Reshaping an antibody interface against an SMI1/KNR4 family protein

A tyrosine sits on a strand of this bacterial SMI1/KNR4 family protein, just ahead of a turn rich in aspartate and glycine. Hydrophobic side chains from nearby strands and helices fill out the site. All structures and binding outcomes described here are computed, and none comes from an experiment.

Target sequence: MLGGFNPIKYGDLPIEKLYCDLVESFGELRNMVPFAYDDGGDSFLLSLKSDDSLGKVFIFLMDDKEIELVSDLFSEFIKELFS

Starting antibody Fv: VH: QVQLPESGPRLVKPSETLSLTCSVSGESIRRRFVRYTWIRQHPGKGLEWIGNIRDDGKTKYSPSLKTRLTISIDTSKNQFYLRLNSATAADTAVYYCARSAPFFVLGPFPVPKSVVWGQGTTVTVSS VL: DIVMTQSPLSLPVTPGEPASISCRSSQSLQDIFGANWLDWYLQKPGQSPQLLIYLASIRASGVPDRFSGSGSGTYFTLKISRVEAEDVGVYYCMQALQSPKTFGQGTKVEIK

Co-folded model of the target and the binder:
């Protein structure tokens, strides 16, 4: 598996390409990659860990210093934001 | 395009509750991870962040106002609200609502940060 | 609360000249991932504030390239390479790292 990528295809959406590009760019970096933010100071993280979390999206809650699961699949997260 | 008209009484008596409504048009208030914020500007002074609420109802409040402050959402009306109890003259200000959605900084499809502000509504607290 | 201190508070300018505004925070605005949570806003006369710069250095959509932001940690700078008449108003820095979000006092830029 390329950096733990779980390929899911949903029609013509470019979600899989965005995910692959992120993993390609940061596959050698930290186990959690901040790729997006909300205005509350919180960070959306893509897990590159070699465990059950691989490919899942989390949010790091800056004020609470906590991490919460947001989506089991990066593609579903992107789809939800732009729908 | 998203628009955020503020509404509510312009004059509030001391000790009463200051209540404002922000009506959201151009998008659903249920849109995930969007934050809706209240900010105020005191006469002849700068900006003060009051607090925000996310689509799921999670709030963050300014500590100086927290004991008097409630921010809430009504998804059926596509509105969010500011309630500030026990108003004093120090609460006289122009009140703004604002909206921000998640923004991307990595990848081939960046989504820039965009913050939409309402036009502001003046509230005076006076006997 | 993170205290934000702007300098100068009043900045008379001649059109075509550069301008620079500084912003200092009482503690670092850098998060554990290395991002600096400093935004710049402009409030033109009679208008609501508008976002100019976010994450210290990224221009918001539609903001002319004569505006640039720089800095990290506790010290940040907004520069206007050549001031235009439409750039008058009050400039605010804001830290977006933690609640409560806090603003600087504002810098009034006006034509002298």
């Amino acid at each position: 598996m390329l950096g733990g990528f779980n390929p899911i295809k949903y029609g013509d959406l470019p979600i899989e390409k965005l995910y692959c590009d992120l993993v390609e760019s940061f596959g050698e970096l930290r186990n959690m990659v901040p790729f997006a933010y909300d205005d509350g100071g919180d960070s959306f993280l893509l897990s590159l860990k070699s465990d059950d979390s691989l490919g899942k999206v989390f949010i790091f809650l800056m004020d609470d210093k906590e991490i919460e699961l947001v989506s089991d699949l990066f593609s579903e997260f992107i789809k939800e934001l732009f729908s | 395009q998203v628009q955020l008209p503020e509404s509510g009484p312009r004059l509030v008596k001391p000790s009463e509750t200051l209540s404002l409504t922000c009506s959201v048009s151009g998008e659903s208030i249920r849109r995930r991870f969007v934050r809706y914020t209240w900010i105020r500007q005191h006469p002849g002074k700068g900006l003060e962040w009051i607090g925000n609420i996310r689509d799921d109802g999670k709030t963050k409040y300014s500590p100086s106002l927290k004991t008097r402050l409630t921010i809430s959402i009504d998804t059926s009306k596509n509105q969010f609200y500011l309630r500030l109890n026990s108003a004093t003259a120090a609460d006289t200000a122009v009140y703004y609502c604002a909206r921000s959605a998640p923004f991307f900084v990595l990848g081939p499809f960046p989504v820039p940060k965009s913050v939409v502000w309402g036009q502001g509504t003046t509230v005076t607290v006076s006997s | 609360d993170i205290v934000m201190t702007q300098s100068p508070l009043s900045l008379p300018v001649t059109p075509g000249e550069p301008a620079s505004i500084s912003c200092r925070s009482s503690q670092s605005l850098q998060d554990i991932f290395g991002a600096n949570w400093l935004d710049w806003y402009l409030q033109k006369p009679g208008q609501s504030p508008q976002l100019l710069i976010y994450l210290a250095s990224i221009r918001a959509s539609g903001v002319p390239d004569r505006f640039s932001g720089s800095g990290s940690g506790t010290y940040f700078t907004l520069k206007i390479s050549r001031v235009e008449a439409e750039d008058v108003g009050v400039y605010y820095c804001m830290q977006a790292l933690q609640s409560p979000k806090t603003f600087g006092q504002g810098t009034k830029v006006e034509i002298k």

Antibody residues are marked HC (heavy chain) or LC (light chain) and numbered sequentially along each chain, while unmarked residues belong to the target. Each round mutates the reference, meaning the best design so far, and is compared with it.

Round 1 puts tryptophan in place of LC Phe33, which rests on Pro34 and Leu45, and phenylalanine in place of LC Trp37, which touches Tyr37 and Gly41. The variant is expected to be a stronger binder and becomes the reference. In a shifted pose, LC Trp33 adds Phe5, Leu22, Leu29 and Phe60 and hydrogen bonds to the Met32 backbone, while LC Phe37 keeps Tyr37. The larger ring, with its NH donor, may suit this hydrophobic patch, though the two mutations share the credit.

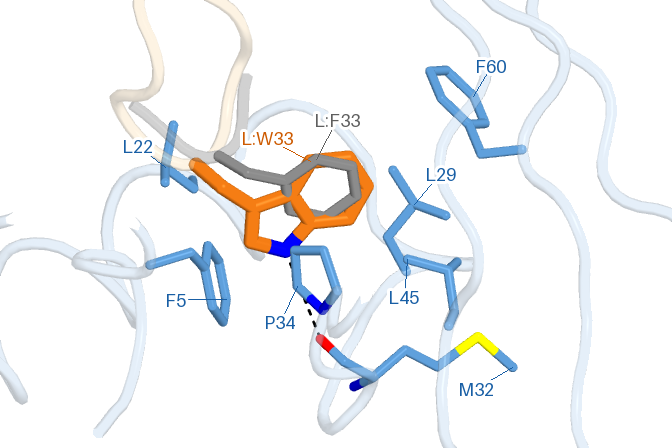
Tryptophan in place of LC Phe33 near Leu29, Met32, Pro34 and Phe60, with the old side chain gray, the new one orange and target residues blue. In every panel, a dashed line is a polar contact in that particular model; the description keeps to bonds found in a majority of the models.

Round 2 tries phenylalanine in place of LC Trp33, giving up the ring that spans that patch, and methionine in place of LC Phe37, which lies against Tyr37. A weaker binder is expected. LC Phe33 reaches only Pro34, Ser43 and Leu45 and cannot donate a hydrogen bond, a plausible cost. LC Met37 still touches Tyr37.

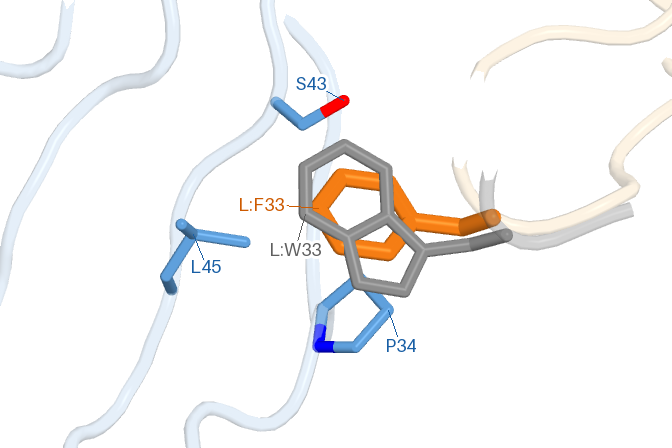
Phenylalanine in place of LC Trp33, with Pro34, Ser43 and Leu45.

In round 3, leucine goes in place of HC Phe33, which contacts Phe44, Val70 and Phe77, and arginine in place of HC Ser100, a hydrogen bond partner of Asp39. This pair is expected to weaken binding. HC Leu33 misses Val70. HC Arg100 forms a salt bridge with Asp39, but HC Lys113 loses its own, so the added charge may merely displace an existing partner.

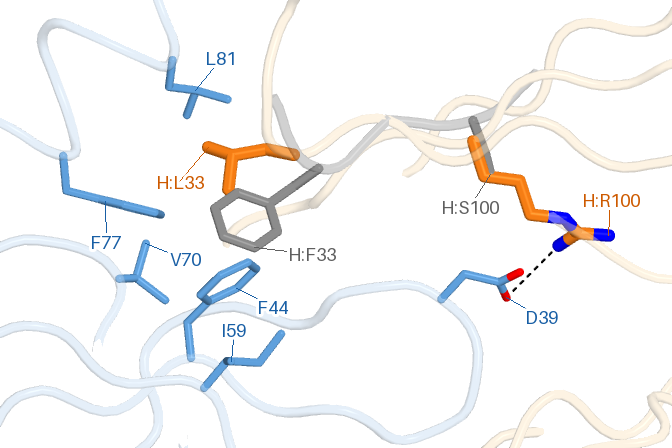
Leucine in place of HC Phe33 and arginine in place of HC Ser100, with Asp39, Phe44, Val70 and Phe77.

Round 4 alters the third HC loop, with proline in place of both HC Val105 and HC Gly107 and glutamine in place of HC Pro110. Only the valine has steady contacts, touching Phe35 and Tyr37 and pairing with the Phe35 backbone. The result is expected to be a stronger binder, and all three mutations are kept. HC Pro105 retains only Tyr37, and the other two still have no steady partner. Contacts do not explain the gain, but the new prolines might hold the loop in a useful shape.

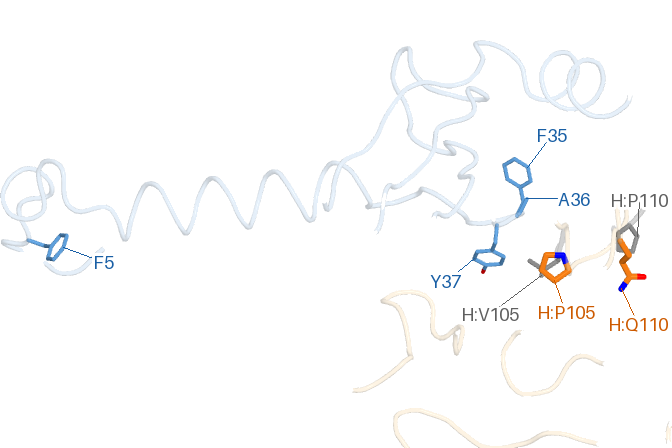
Proline in place of HC Val105 and glutamine in place of HC Pro110, with Phe35, Ala36 and Tyr37.

Round 5 combines isoleucine in place of HC Phe104, which touches Phe35, Ala36, Phe77, Ile78 and Leu81, with phenylalanine in place of LC Trp33, the partner of Leu29, Met32, Pro34, Leu45 and Phe60. Binding is expected to be weaker. HC Ile104 loses Phe77 and Ile78, and LC Phe33 loses Leu29, Phe60 and the Met32 bond. Either loss could contribute, though the second echoes round 2.

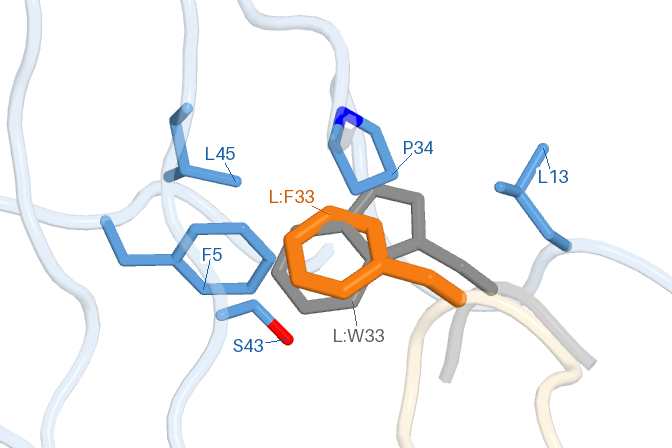
Phenylalanine in place of LC Trp33, near Pro34, Ser43 and Leu45.

Round 6 again puts phenylalanine in place of LC Trp33 on its hydrophobic patch. It adds phenylalanine in place of HC Leu106, which grazes Pro34, and lysine in place of HC Val111, which rests on Phe82. The prediction is a weaker binder. HC Phe106 only brushes Tyr37, and HC Lys111 keeps Phe82. LC Phe33 covers much of the patch this time but lacks Phe60 and the Met32 bond, suggesting that tryptophan offers more than coverage.

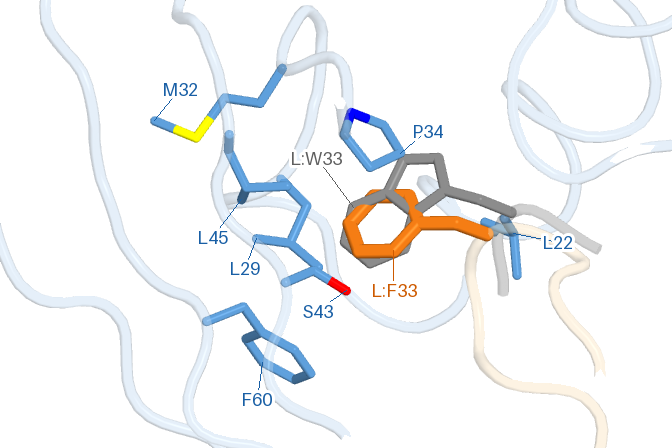
Phenylalanine in place of LC Trp33, among Leu22, Leu29, Pro34 and Leu45.

Round 7 uses leucine in place of HC Arg54, which lightly touches Ile59 and Leu61, and phenylalanine in place of HC Leu106, at the edge of Pro34. Expected to be a stronger binder, this design takes over as the reference. HC Phe106 settles against Phe35 and Tyr37, while HC Leu54 has no steady contact. Aromatic packing may help, as may removing a charge from beside hydrophobic residues.

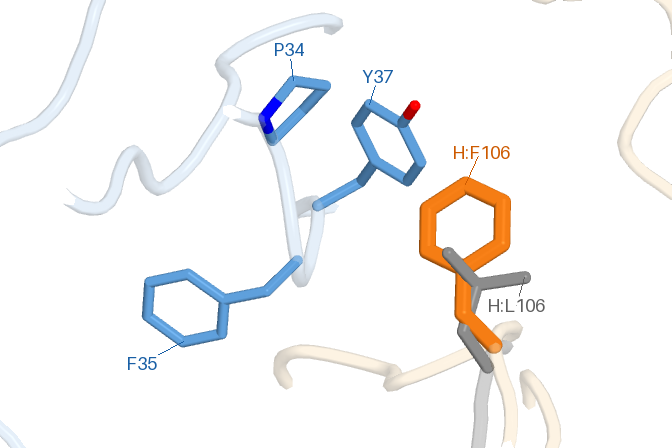
Phenylalanine in place of HC Leu106, with Pro34, Phe35 and Tyr37.

For round 8, glutamine stands in place of HC Phe103, which lies on Tyr37 and Asp38 and pairs with the Tyr37 backbone, and leucine in place of LC Ile32, which touches Phe26 and Leu29. The variant is expected to be a weaker binder. HC Gln103 keeps the backbone bond and Tyr37 contact but loses Asp38, and LC Leu32 trades Leu29 for Phe60. A flexible polar side chain may cover this strand less well than a ring.

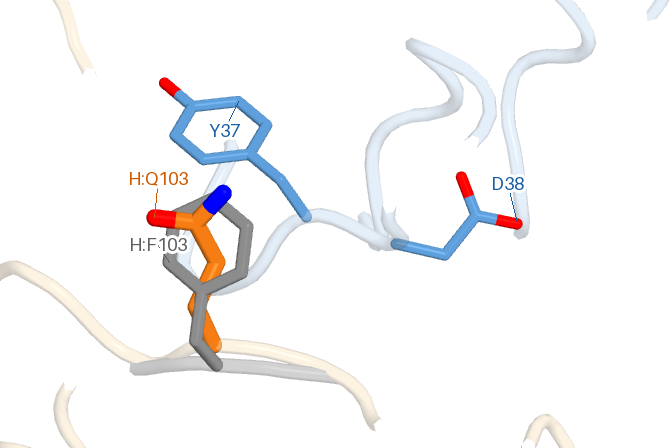
Glutamine in place of HC Phe103, with Tyr37 and Asp38.

Round 9 has isoleucine in place of HC Phe104, now touching Phe35, Ala36, Phe77, Ile78, Leu81 and Phe82, and lysine in place of LC Ile58, which has no steady contact. An about equally strong binder is expected, and the reference stays. HC Ile104 makes only glancing contacts, and LC Lys58 finds no steady partner. HC Phe109 gains Pro14 and Leu18, perhaps compensating for the lost ring.

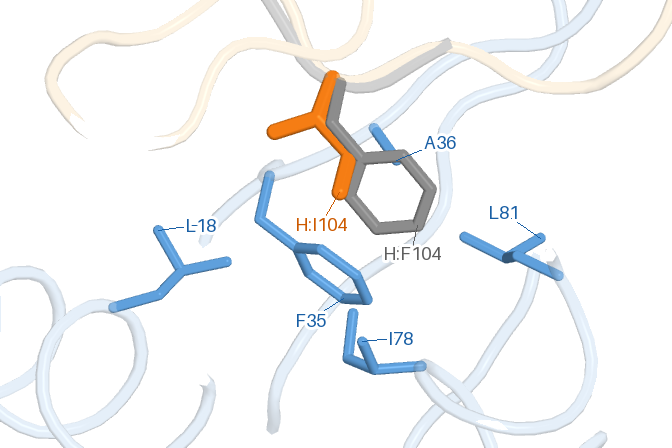
Isoleucine in place of HC Phe104, near Phe35, Ala36, Ile78 and Leu81.

Round 10 pairs isoleucine in place of HC Phe104, at that same hydrophobic cluster, with lysine in place of HC Val111, beside Phe82. Together they are expected to make a stronger binder, which becomes the reference. HC Ile104 touches only Leu81, HC Lys111 lies along Leu81 and Phe82, and HC Phe109 moves onto Phe74 and Ile78, while HC Phe106 loses its packing. The loop apparently repacks against the helix. Neither mutation came with a gain in earlier combinations, so the benefit may depend on context.

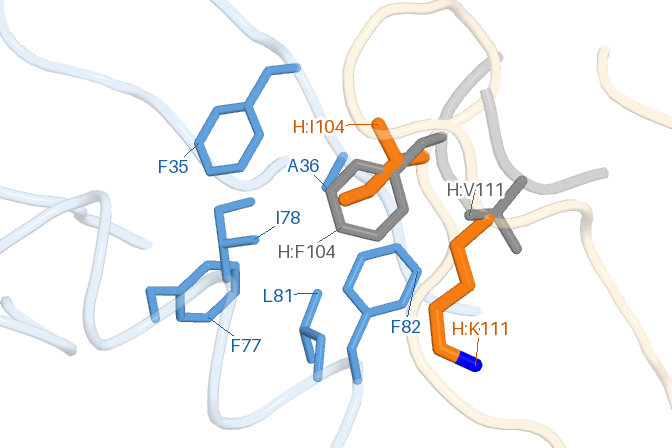
Isoleucine in place of HC Phe104 and lysine in place of HC Val111, with Ile78, Leu81 and Phe82.

Round 11 brings valine in place of HC Pro105, which touches Tyr37, and methionine in place of LC Phe37, which touches Tyr37 and Gly41. The outcome is expected to be a much weaker binder. HC Val105 restores the Phe35 backbone bond, but LC Met37 misses Gly41 and LC Trp33 loses its Met32 bond. Two more flexible residues around Tyr37 may cost more than one recovered bond repays.

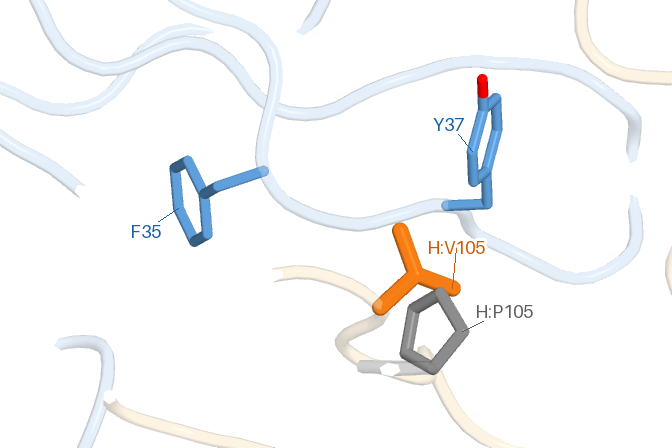
Valine in place of HC Pro105, with Phe35 and Tyr37.

Round 12 sets asparagine in place of HC Phe33, on Phe44, Val70 and Phe77, and threonine in place of HC Gln110, which skims Phe82. Weaker binding is expected. HC Asn33 holds only Phe44, while HC Thr110 still skims Phe82. As in round 3, a smaller side chain probably leaves this cluster underfilled.

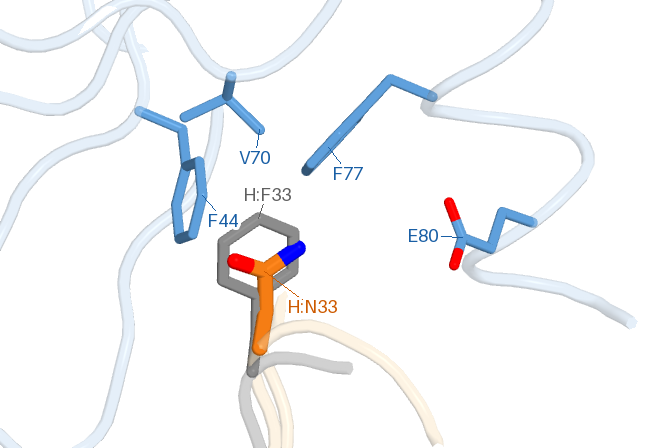
Asparagine in place of HC Phe33, with Phe44, Val70 and Phe77.

In round 13 the mutations are proline in place of HC Lys111, along Leu81 and Phe82, and phenylalanine in place of LC Trp33, anchored at Met32 and its hydrophobic surroundings. This is expected to be a far weaker binder. HC Pro111 keeps both contacts, yet HC Phe109 leaves Phe74 and Ile78, and LC Phe33 drops Leu29, Met32 and Phe60. A distorted loop may compound the loss of tryptophan.

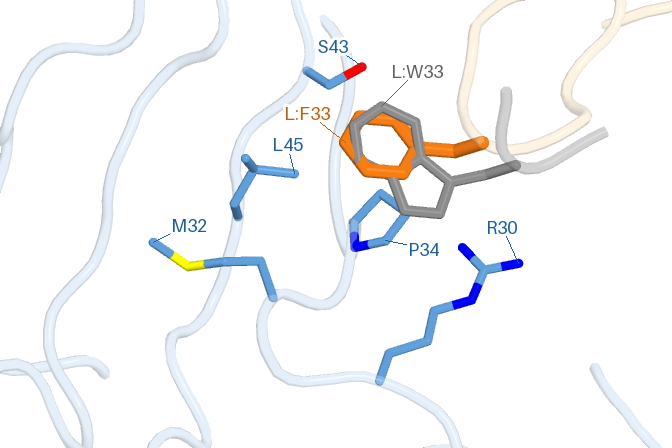
Phenylalanine in place of LC Trp33, with Met32, Pro34, Ser43 and Leu45.

Round 14 tests leucine in place of HC Phe109, on Phe74 and Ile78, and methionine in place of LC Phe37, on Tyr37 and Gly41. Binding is expected to weaken sharply. HC Leu109 trades Phe74 for Phe82, LC Met37 keeps only Tyr37, and the Met32 bond disappears. Both sites may prefer a flat ring, although the effects cannot be separated.

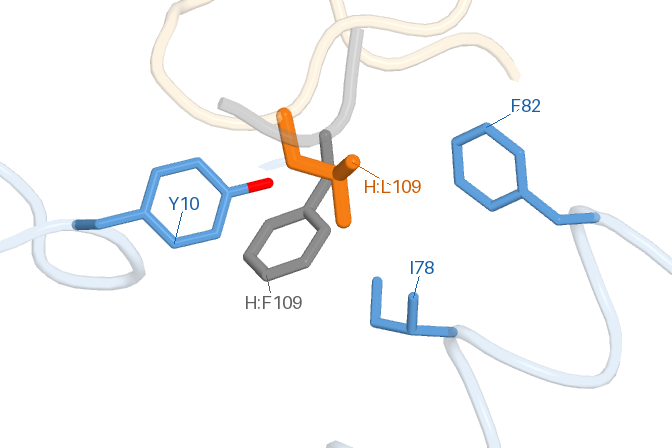
Leucine in place of HC Phe109, with Tyr10, Ile78 and Phe82.

Round 15 introduces threonine in place of HC Phe103, over Tyr37 and Asp38, and arginine in place of HC Lys111, along Leu81 and Phe82. The design is expected to be a weaker binder. HC Arg111 keeps its contacts and adds a hydrogen bond to the Leu81 backbone, but HC Thr103 retains only its backbone bond with Tyr37. Lost side chain packing is the likelier cause, consistent with round 8.

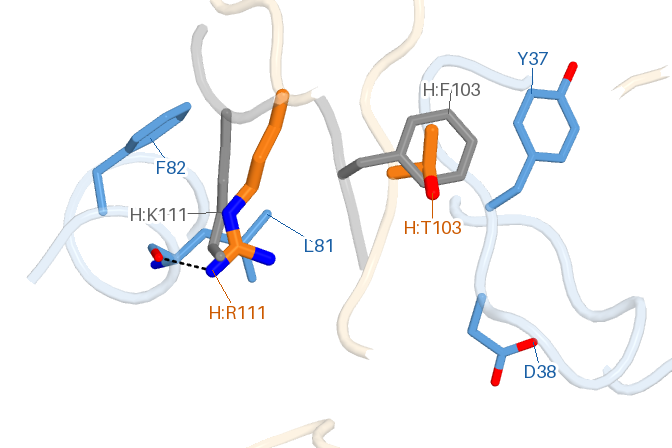
Threonine in place of HC Phe103 and arginine in place of HC Lys111, with Tyr37, Asp38, Leu81 and Phe82.

Round 16 puts arginine in place of HC Lys113, which lies against Asp39 in a salt bridge, and serine in place of LC Trp33, on the patch around Pro34. A weaker binder is the expected result. HC Arg113 preserves the bridge without the packing. LC Ser33 touches Pro34 and hydrogen bonds to Tyr37, but is presumably too small to cover the patch.

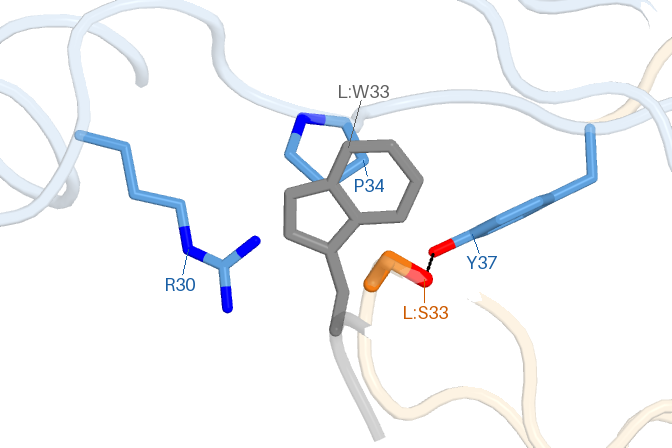
Serine in place of LC Trp33, with Arg30, Pro34 and Tyr37.

The round 10 design is the best overall. It has a confidently modelled interface and is expected to be a far stronger binder than the starting antibody. It carries HC Leu54, HC Ile104, HC Pro105, HC Phe106, HC Pro107, HC Gln110, HC Lys111, LC Trp33 and LC Phe37.

Its sequences: VH: QVQLPESGPRLVKPSETLSLTCSVSGESIRRRFVRYTWIRQHPGKGLEWIGNILDDGKTKYSPSLKTRLTISIDTSKNQFYLRLNSATAADTAVYYCARSAPFIPFPPFQKPKSVVWGQGTTVTVSS VL: DIVMTQSPLSLPVTPGEPASISCRSSQSLQDIWGANFLDWYLQKPGQSPQLLIYLASIRASGVPDRFSGSGSGTYFTLKISRVEAEDVGVYYCMQALQSPKTFGQGTKVEIK

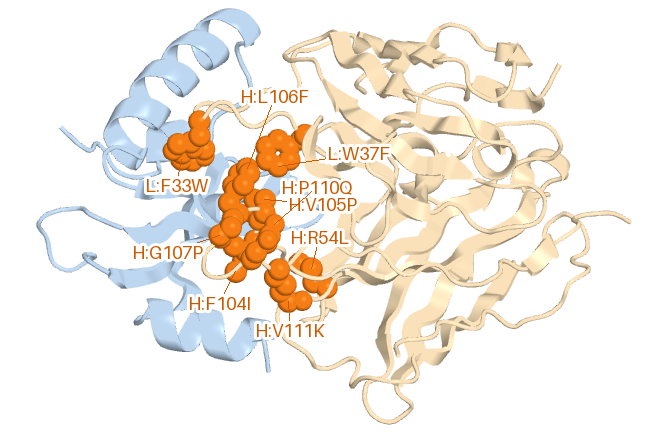
The whole final complex, with the target pale blue, the antibody pale orange and side chains that differ from the start as orange spheres.

For this target, the predictions favor aromatic side chains at several anchors. Tryptophan at LC 33 has the most support, covering Leu29, Pro34, Leu45 and Phe60 while bonding to the Met32 backbone. Tyr37 is best surrounded by HC Phe103, HC Pro105 and LC Phe37. Phenylalanine also suits HC 33, against Phe44, Val70 and Phe77, and HC 109, against Phe74 and Ile78. HC 104 can be smaller when HC Lys111 lies along Leu81 and Phe82. The acidic residues are met by positive charges present from the start: HC Arg35 at Asp38 and Asp42, HC Lys113 at Asp39, HC Lys60 at Asp63 and Asp64, and HC Arg32 at Glu80.

The predictions argue against smaller or polar replacements at the aromatic anchors, methionine at LC 37, crowding Asp39 with another positive charge, and giving up packing or loop rigidity for one hydrogen bond. Because every round combines mutations, each of these preferences remains an inference.